Scientist: The target is a BspA family leucine-rich repeat surface protein, or possibly one domain of it. Here are the two starting sequences.
Target: MSSMFKGTSFNQPLNKWDTSSLENMDSIFLCAKSFNQDINSWNVSKVKDMSLAFMFASKFNQNLDKWNVKNCENFNCMFALSGFKQDLRSWNIDLEQEDVFGEILRNEVKGLI
Starting binder: QSIIERINEEEDFDIEEIKFELKYAKKELKRMKSKKDNSPHNKHTIRTLEELKEEREEVLAKQ

Folding the sequences together gives this model.
């Protein structure tokens, strides 16, 4: 499912998808500017790569605290410049060390938007 | 689906967003490369960011 919704305007419910075999979520919602659906029910326990999964998903702000990310090996830029503002303490990872938010440009660009 | 294909399909298109995304991709690439981390997943992230940069450059060159 890598890049499956990249750049799409798709914003329909996905909470009933069977994700039990999902192993790679890299870029799945990269640039998905309209996506903001509840996917907290997704089984991501086998996912090894979540890099850029919500990068530039500017409207995405759904809780993901039920995601089991123990097998994920790559979080690089996962939420970079997304709308994501939820609490991820349940993931038990160091969000800065794992580079989850990438480079923070908000102050640099905020005055230009 | 590429940024060019989205334009042809009447997807959301904003040239100022493309410029912003390009600026961010360039900055993030510089940061990632400065880490000198040659792990496979960091190389994959760098390649994905390079593709993002190149796609945006192509769109802007056609404006």
């Amino acid at each position: 499912m890598s890049s499956m919704f990249k750049g799409t305007s798709f914003n329909q419910p996905l909470n009933k998808w069977d994700t039990s075999s999902l192993e790679n979520m890299d870029s799945i919602f990269l640039c998905a500017k309209s996506f903001n659906q509840d996917i907290n029910s997704w089984n991501v326990s086998k996912v090894k790569d979540m890099s850029l999964a919500f990068m530039f998903a500017s409207k995405f702000n759904q809780n993901l605290d039920k995601w089991n990310v123990k097998n994920c090996e790559n979080f690089n830029c996962m939420f970079a410049l997304s709308g994501f503002k939820q609490d991820l303490r349940s993931w038990n990872i160091d969000l800065e060390q794992e580079d989850v938010f990438g480079e923070i440009l908000r102050n640099e660009v905020k005055g230009l938007i | 689906q590429s940024i060019i294909e989205r334009i042809n399909e009447e997807e959301d298109f904003d040239i100022e967003e493309i410029k912003f995304e390009l600026k961010y991709a360039k900055k993030e690439l510089k940061r990632m490369k400065s880490k000198k981390d040659n792990s496979p997943h960091n190389k994959h992230t760098i390649r994905t960011l390079e593709e993002l940069k190149e796609e945006r450059e192509e769109v802007l060159a056609k404006q």
How does the starting design sit?

Colleague: It is a 63-residue minibinder that lays helices 2 and 3 against the target. Everything here, structures and binding effects alike, is computed; none of it is measured. On helix 2, Y24 packs among the target's M55, F56, A80, L81, E103 and L105, with F20 nearby on L81 and V109. Charges flank them: E17 and E21 pair with the target's K33, while R31 and K35 pair with its D99. On helix 3, L49 and L52 pack on M55, N42 and T45 hydrogen-bond to N76, and E55 pairs with K6. This design is the first reference.

Scientist: Take K35→Y + N42→F + L52→K, one edit on helix 2 and two on helix 3. How does that candidate do?

Colleague: It ranks far worse, and the reference stays. The edits give up K35's salt bridge with the target's D99, N42's hydrogen bond to N76 and L52's packing on L30 and M55. No trustworthy placement is predicted, so the new contacts can't be read. One likely factor is that a charged lysine replaces a greasy leucine beside nonpolar side chains, but the three edits can't be separated.

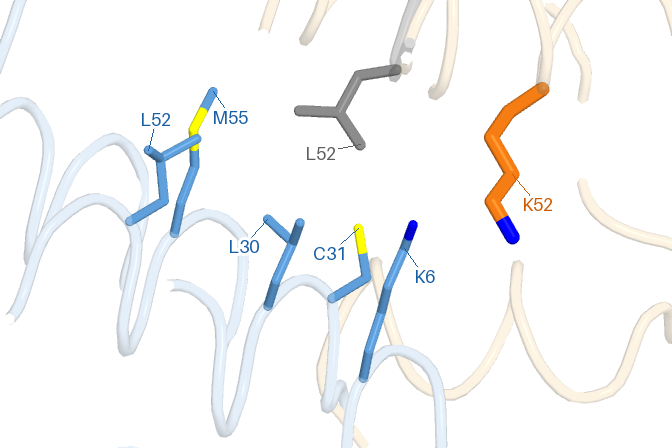
Close-up of L52→K laid onto the earlier design's pose, with the old side chain gray, the new one orange and target residues including L30 and M55 blue. The close-ups each come from a single predicted structure, whose polar contacts are dashed; the discussion ignores those that don't recur across predictions.

Scientist: Next is E11→L + E21→F + E28→L. E11 is in the loop before helix 2, and the other two are on that helix.

Colleague: This candidate also ranks far worse, so nothing carries forward. E11 has no steady contact to lose. E21 has a salt bridge with the target's K33 and packs on F56; E28 hydrogen-bonds to the backbone of E103, though it sits near the like charges of D99 and E103. Neither leucine nor phenylalanine can replace those polar links, which may be part of the problem. The predicted pose is too uncertain to say more.

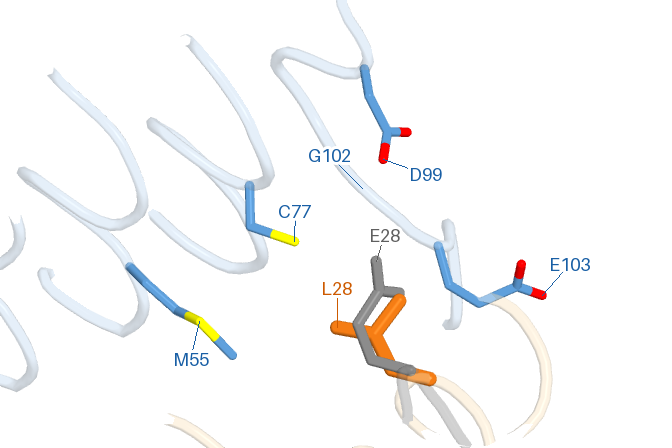
Close-up of E28→L laid onto the earlier design's pose, with the target's C77, D99, G102 and E103 among the residues drawn.

Scientist: What about three edits on helix 3: H41→K + L49→A + E55→I?

Colleague: The result is again far worse. In the reference, H41 packs on the target's N74, L49 packs on M55, and E55 pairs with K6. Alanine is much smaller than leucine, and isoleucine has no charge to offer K6, so lost packing and lost pairing are both plausible causes. With no dependable pose, their shares stay unknown.

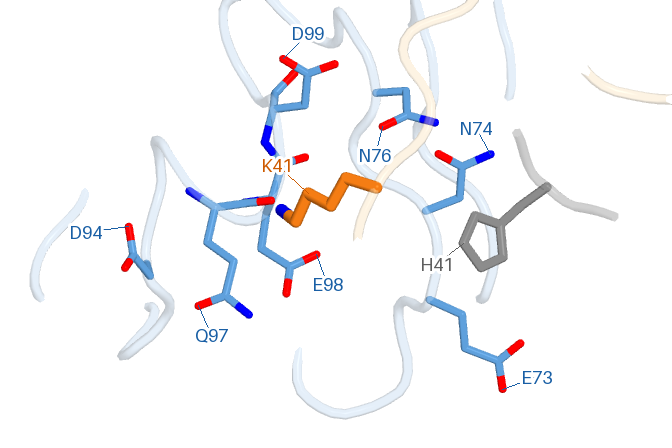
Close-up of H41→K laid onto the earlier design's pose, near the target's E73, N74 and N76.

Scientist: Then Y24→T + T48→Y, with one edit in the middle of helix 2 and one on helix 3?

Colleague: That pair is expected to hurt badly, and the reference is unchanged. Y24 has the broadest contact in the design, covering M55, F56, A80, L81, E103 and L105 of the target and hydrogen-bonding to E103's backbone. T48 merely packs on L52. Threonine is far too small to cover what tyrosine covers, which probably matters, although T48→Y could contribute. The candidate has no reliable predicted placement.

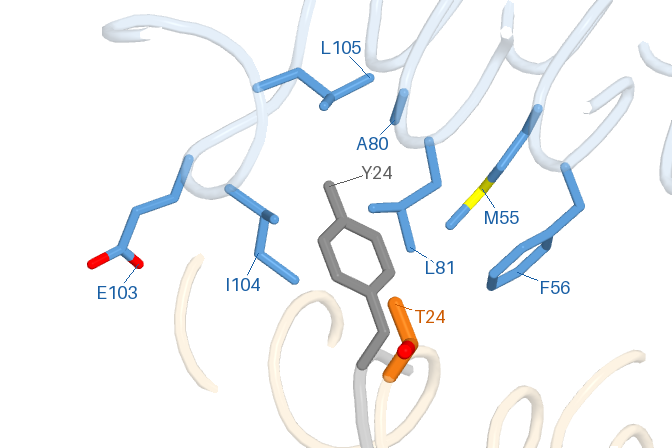
Close-up of Y24→T, with the target's M55, F56, A80, L81, E103 and L105 among the residues drawn.

Scientist: Consider F20→W + E28→K + R56→P. The first two are on helix 2 and the third is on helix 3.

Colleague: Far worse once more. F20 packs on the target's L81 and V109, E28 holds E103's backbone, and R56 only grazes C31. Proline tends to disrupt helices, so R56→P is a reasonable suspect. Lysine at 28 would put a positive charge near D99 and E103, yet any benefit from that can't be seen here, because the pose isn't predicted with confidence.

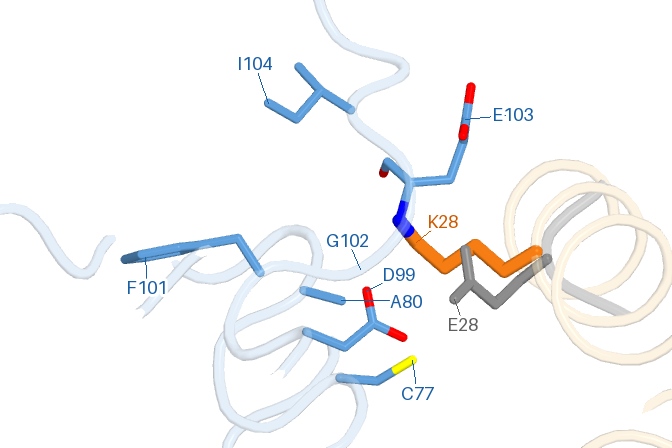
Close-up of E28→K laid onto the earlier design's pose, near the target's C77, D99, G102 and E103.

Scientist: Now E11→D + E17→I + E21→I, again the loop and helix 2.

Colleague: The candidate ranks far worse, and the reference stands. E11 touches nothing steadily, and aspartate keeps its charge. E17 and E21 both pair with the target's K33, and isoleucine at both sites removes that pairing entirely. The loss of charge fits the drop, though no confident pose exists to confirm it.

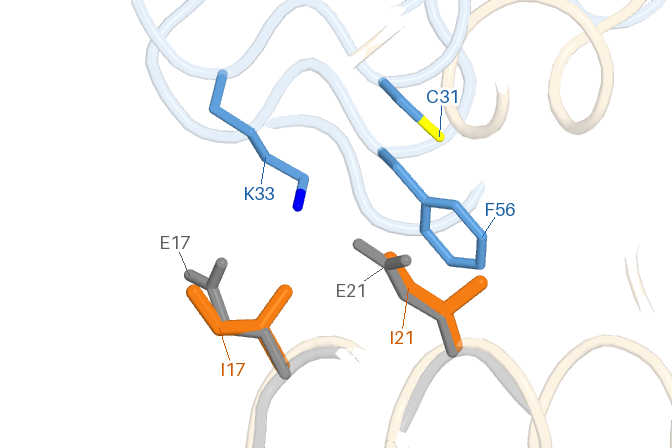
Close-up of E17→I and E21→I laid onto the earlier design's pose, with the target's C31, K33 and F56 drawn.

Scientist: E10→T + H41→N + T48→V is next. Residue 10 is in the loop, and the other two are on helix 3.

Colleague: This one ranks better, so all three edits carry forward into a new reference. N41 still packs on the target's N74 and now hydrogen-bonds to the backbone of E73, while its own backbone bonds to N74. V48 packs on L52 as T48 did, and T10 makes no steady contact. Asparagine's small polar side chain seems to suit this spot, but the edits arrive together, so the credit is shared.

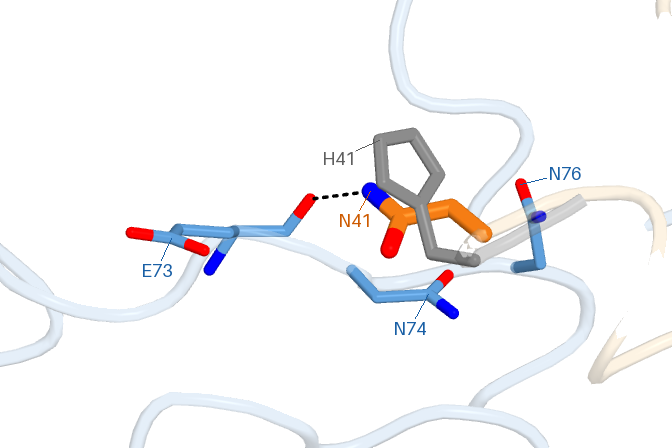
Close-up of H41→N, with the target's E73, N74 and N76 drawn.

Scientist: From that reference, try F13→W + E28→F, in the loop and on helix 2.

Colleague: It ranks about the same, and the reference is kept. W13, like F13, has no steady contact. F28 gives up the hydrogen bond to E103's backbone and packs on the target's M55, C77, A80, L81, G102 and I104. The pose shifts, and Y24 loses its own bond to that backbone along with its packing on M55 and A80. The new greasy contact may roughly offset those losses.

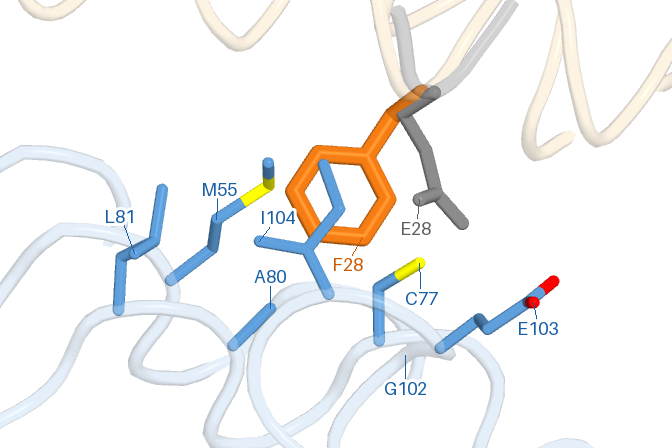
Close-up of E28→F, with the target's M55, C77, A80, L81 and G102 among the residues drawn.

Scientist: How about I4→V + R31→L + L49→Y, with one edit on each helix?

Colleague: Far worse, with no usable pose. I4 has no steady contact. R31 pairs with the target's D99 and E103 and packs on G102 and E103, while L49 packs on L52 and M55. Leucine can't pair with two acids, which is a likely cost. Whether tyrosine at 49 adds to it is unclear.

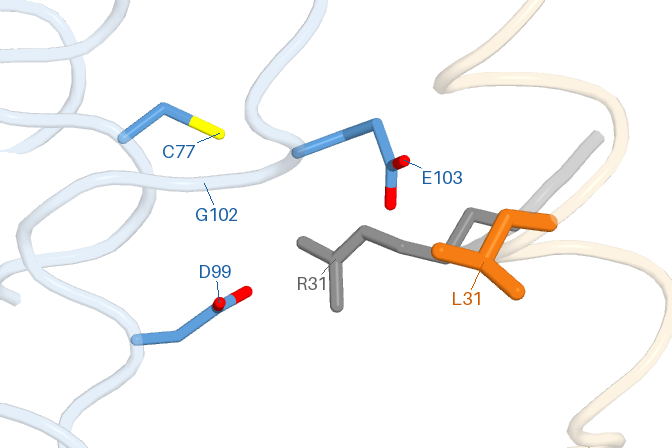
Close-up of R31→L laid onto the earlier design's pose, with the target's C77, D99, G102 and E103 drawn.

Scientist: And R6→Y + E28→F, on helices 1 and 2?

Colleague: The ranking is about level, so the reference remains. Position 6 has no steady contact before or after. F28 again packs on M55, C77, A80, L81 and G102 of the target, and again both its own bond and Y24's bond to E103's backbone disappear. The same trade of polar contact for greasy contact would explain a tie.

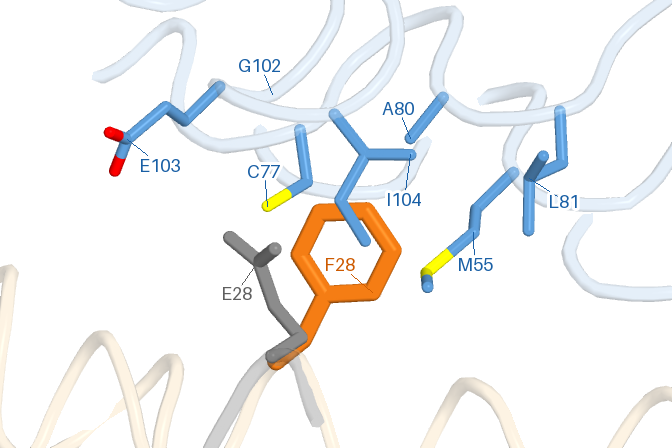
Close-up of E28→F in the candidate with R6→Y, near the target's M55, C77, A80 and L81.

Scientist: Next, F13→W + M32→F + V48→R, in the loop, on helix 2 and on helix 3.

Colleague: The candidate ranks better, and all three edits join the reference. R48 forms a salt bridge with the target's D26 and still packs on L52. F32 packs on N76 and C77, where M32 hardly reached N76. W13 has no steady contact. An added pairing of opposite charges is a sensible reason for the gain, but F32 may share in it.

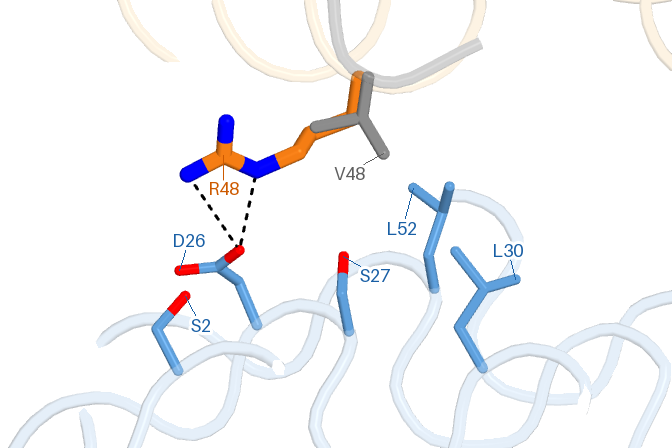
Close-up of V48→R, with the target's S2, D26, S27, L30 and L52 drawn.

Scientist: What happens with R31→L + L49→V + L52→D?

Colleague: It ranks far worse. This time a pose is available, though it shifts. L31 keeps some packing on the target's E103 and adds I104, but the salt bridges with D99 and E103 are gone. V49 and D52 lose the packing on M55 that both leucines had, and Y24 loses its bond to E103's backbone. A charged aspartate in a greasy patch is a probable contributor, alongside the lost pairing.

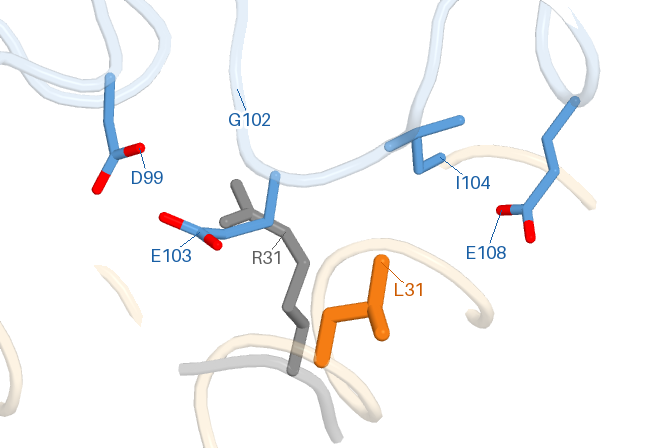
Close-up of R31→L, with the target's D99, G102, E103 and I104 among the residues drawn.

Scientist: Then two edits on helix 2, E17→T + F32→Q?

Colleague: The pair is expected to hurt, and the reference holds. T17 still packs on the target's K33 but can't form the salt bridge E17 had. Q32 exchanges packing on N76 and C77 for a hydrogen bond to D99. Losing a charge pair and an aromatic surface together seems to outweigh one new polar contact.

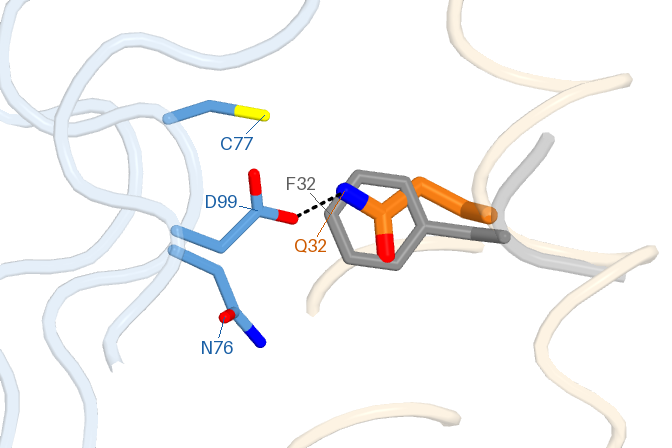
Close-up of F32→Q, with the target's N76, C77 and D99 drawn.

Scientist: E28→M + K35→F, also on helix 2?

Colleague: That ranks worse. M28 loses the bond to E103's backbone and only brushes the target's C77 and D99. F35 loses the salt bridge with D99 and gains little. Y24's backbone bond to E103 goes too. Unlike phenylalanine at 28, methionine finds no broad packing to make up for what is lost, though K35→F may be equally to blame.

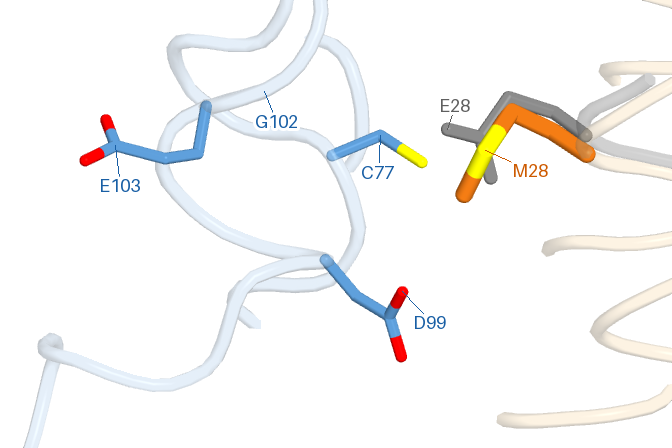
Close-up of E28→M, with the target's C77, D99, G102 and E103 drawn.

Scientist: Try I7→L + E28→F, on helices 1 and 2.

Colleague: No real change in rank, so the reference stays. L7 moves from a slight touch on the target's T8 to packing on F10. F28 packs on M55, C77, A80, L81 and G102, while Y24 loses M55, A80 and its bond to E103's backbone. Gains and losses appear to balance here as well.

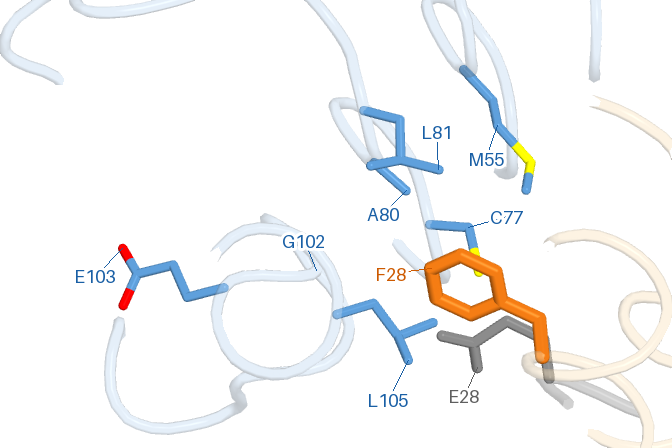
Close-up of E28→F in the candidate with I7→L, near the target's M55, C77, A80, L81 and G102.

Scientist: A25→T + R56→K, on helices 2 and 3?

Colleague: This candidate ranks better, and both edits carry forward. K56 packs on the target's F56, where R56 only grazed C31. T25 lightly touches M55 and F56, which A25 did not steadily reach. L52 also regains packing on L30. The extra contact around F56 may explain the gain, but the two edits aren't tested apart.

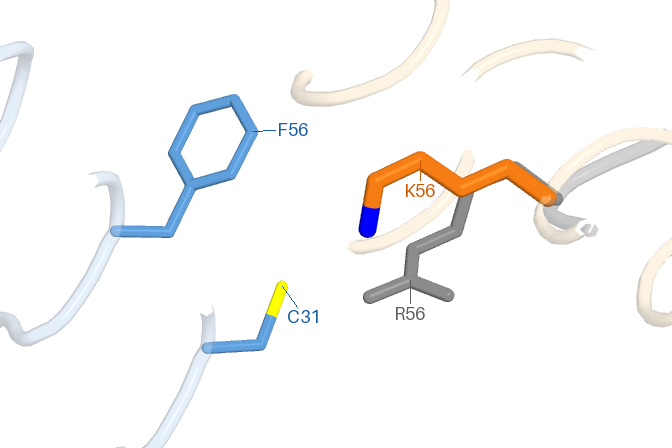
Close-up of R56→K, with the target's C31 and F56 drawn.

Scientist: And K35→E + L52→F, from that newest reference?

Colleague: It ranks worse, so neither edit is kept. E35 has no steady contact, since its negative charge can't pair with the target's D99; neighboring K36 takes up that salt bridge instead. F52 keeps L30 and F56 and adds C31, but loses M55. K56 also loses its packing on F56. The charge reversal is a plausible cost, with the share due to L52→F unresolved.

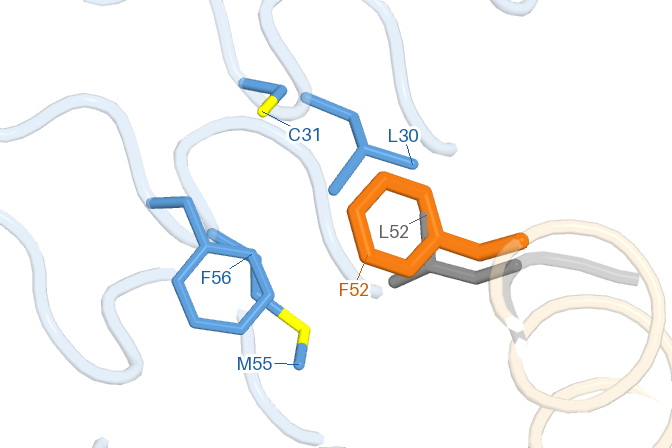
Close-up of L52→F, with the target's L30, C31, M55 and F56 drawn.

Scientist: Which design is the overall best, then?

Colleague: The reference carrying E10→T, F13→W, A25→T, M32→F, H41→N, T48→R and R56→K. It ranks far better than the start.
Final binder: QSIIERINETEDWDIEEIKFELKYTKKELKRFKSKKDNSPNNKHTIRRLEELKEEKEEVLAKQ

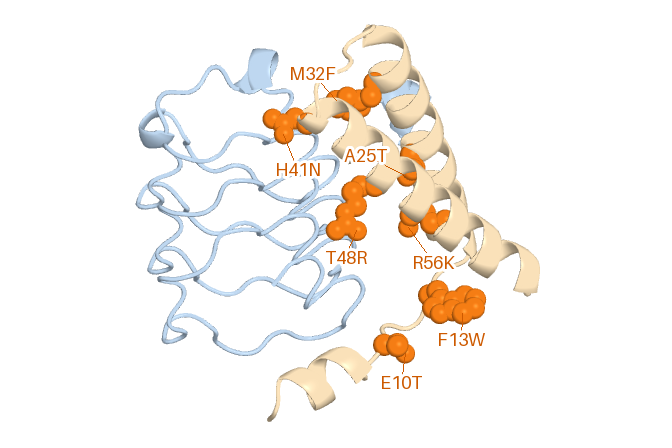
The whole final complex, with the target pale blue, the binder pale orange, and the side chains that differ from the start shown as orange spheres.

Scientist: So what does this target want from a binder?

Colleague: The predictions favor a greasy center framed by matched charges. Y24 covers the middle of the site, with F20 beside it and L49 and L52 on M55. Every candidate that alters one of these four ranks worse, though always with other edits alongside.

Around that center, the target's K33 calls for acids at 17 and 21, and its K6 for one at 55. D99 and E103 call for a positive charge at 31, and D99 for another at 35. Edits that drop these charges appear only in candidates that rank worse. Arginine at 48 adds a partner for D26 and, in the final model, a hydrogen bond to S2.

Smaller positions matter too. Asparagine at 41 suits the polar stretch at E73 and N74, phenylalanine at 32 packs by N76 and C77, and lysine at 56 packs on F56. Each comes from a group of edits, so its own share is unproven.

Position 28 is the tolerant one: glutamate and phenylalanine rank about level, while leucine, lysine and methionine appear only in candidates that fall behind.

What to avoid, on these predictions, is charge in the greasy patch at 52, uncharged side chains where the target offers a charged partner, and probably proline at 56.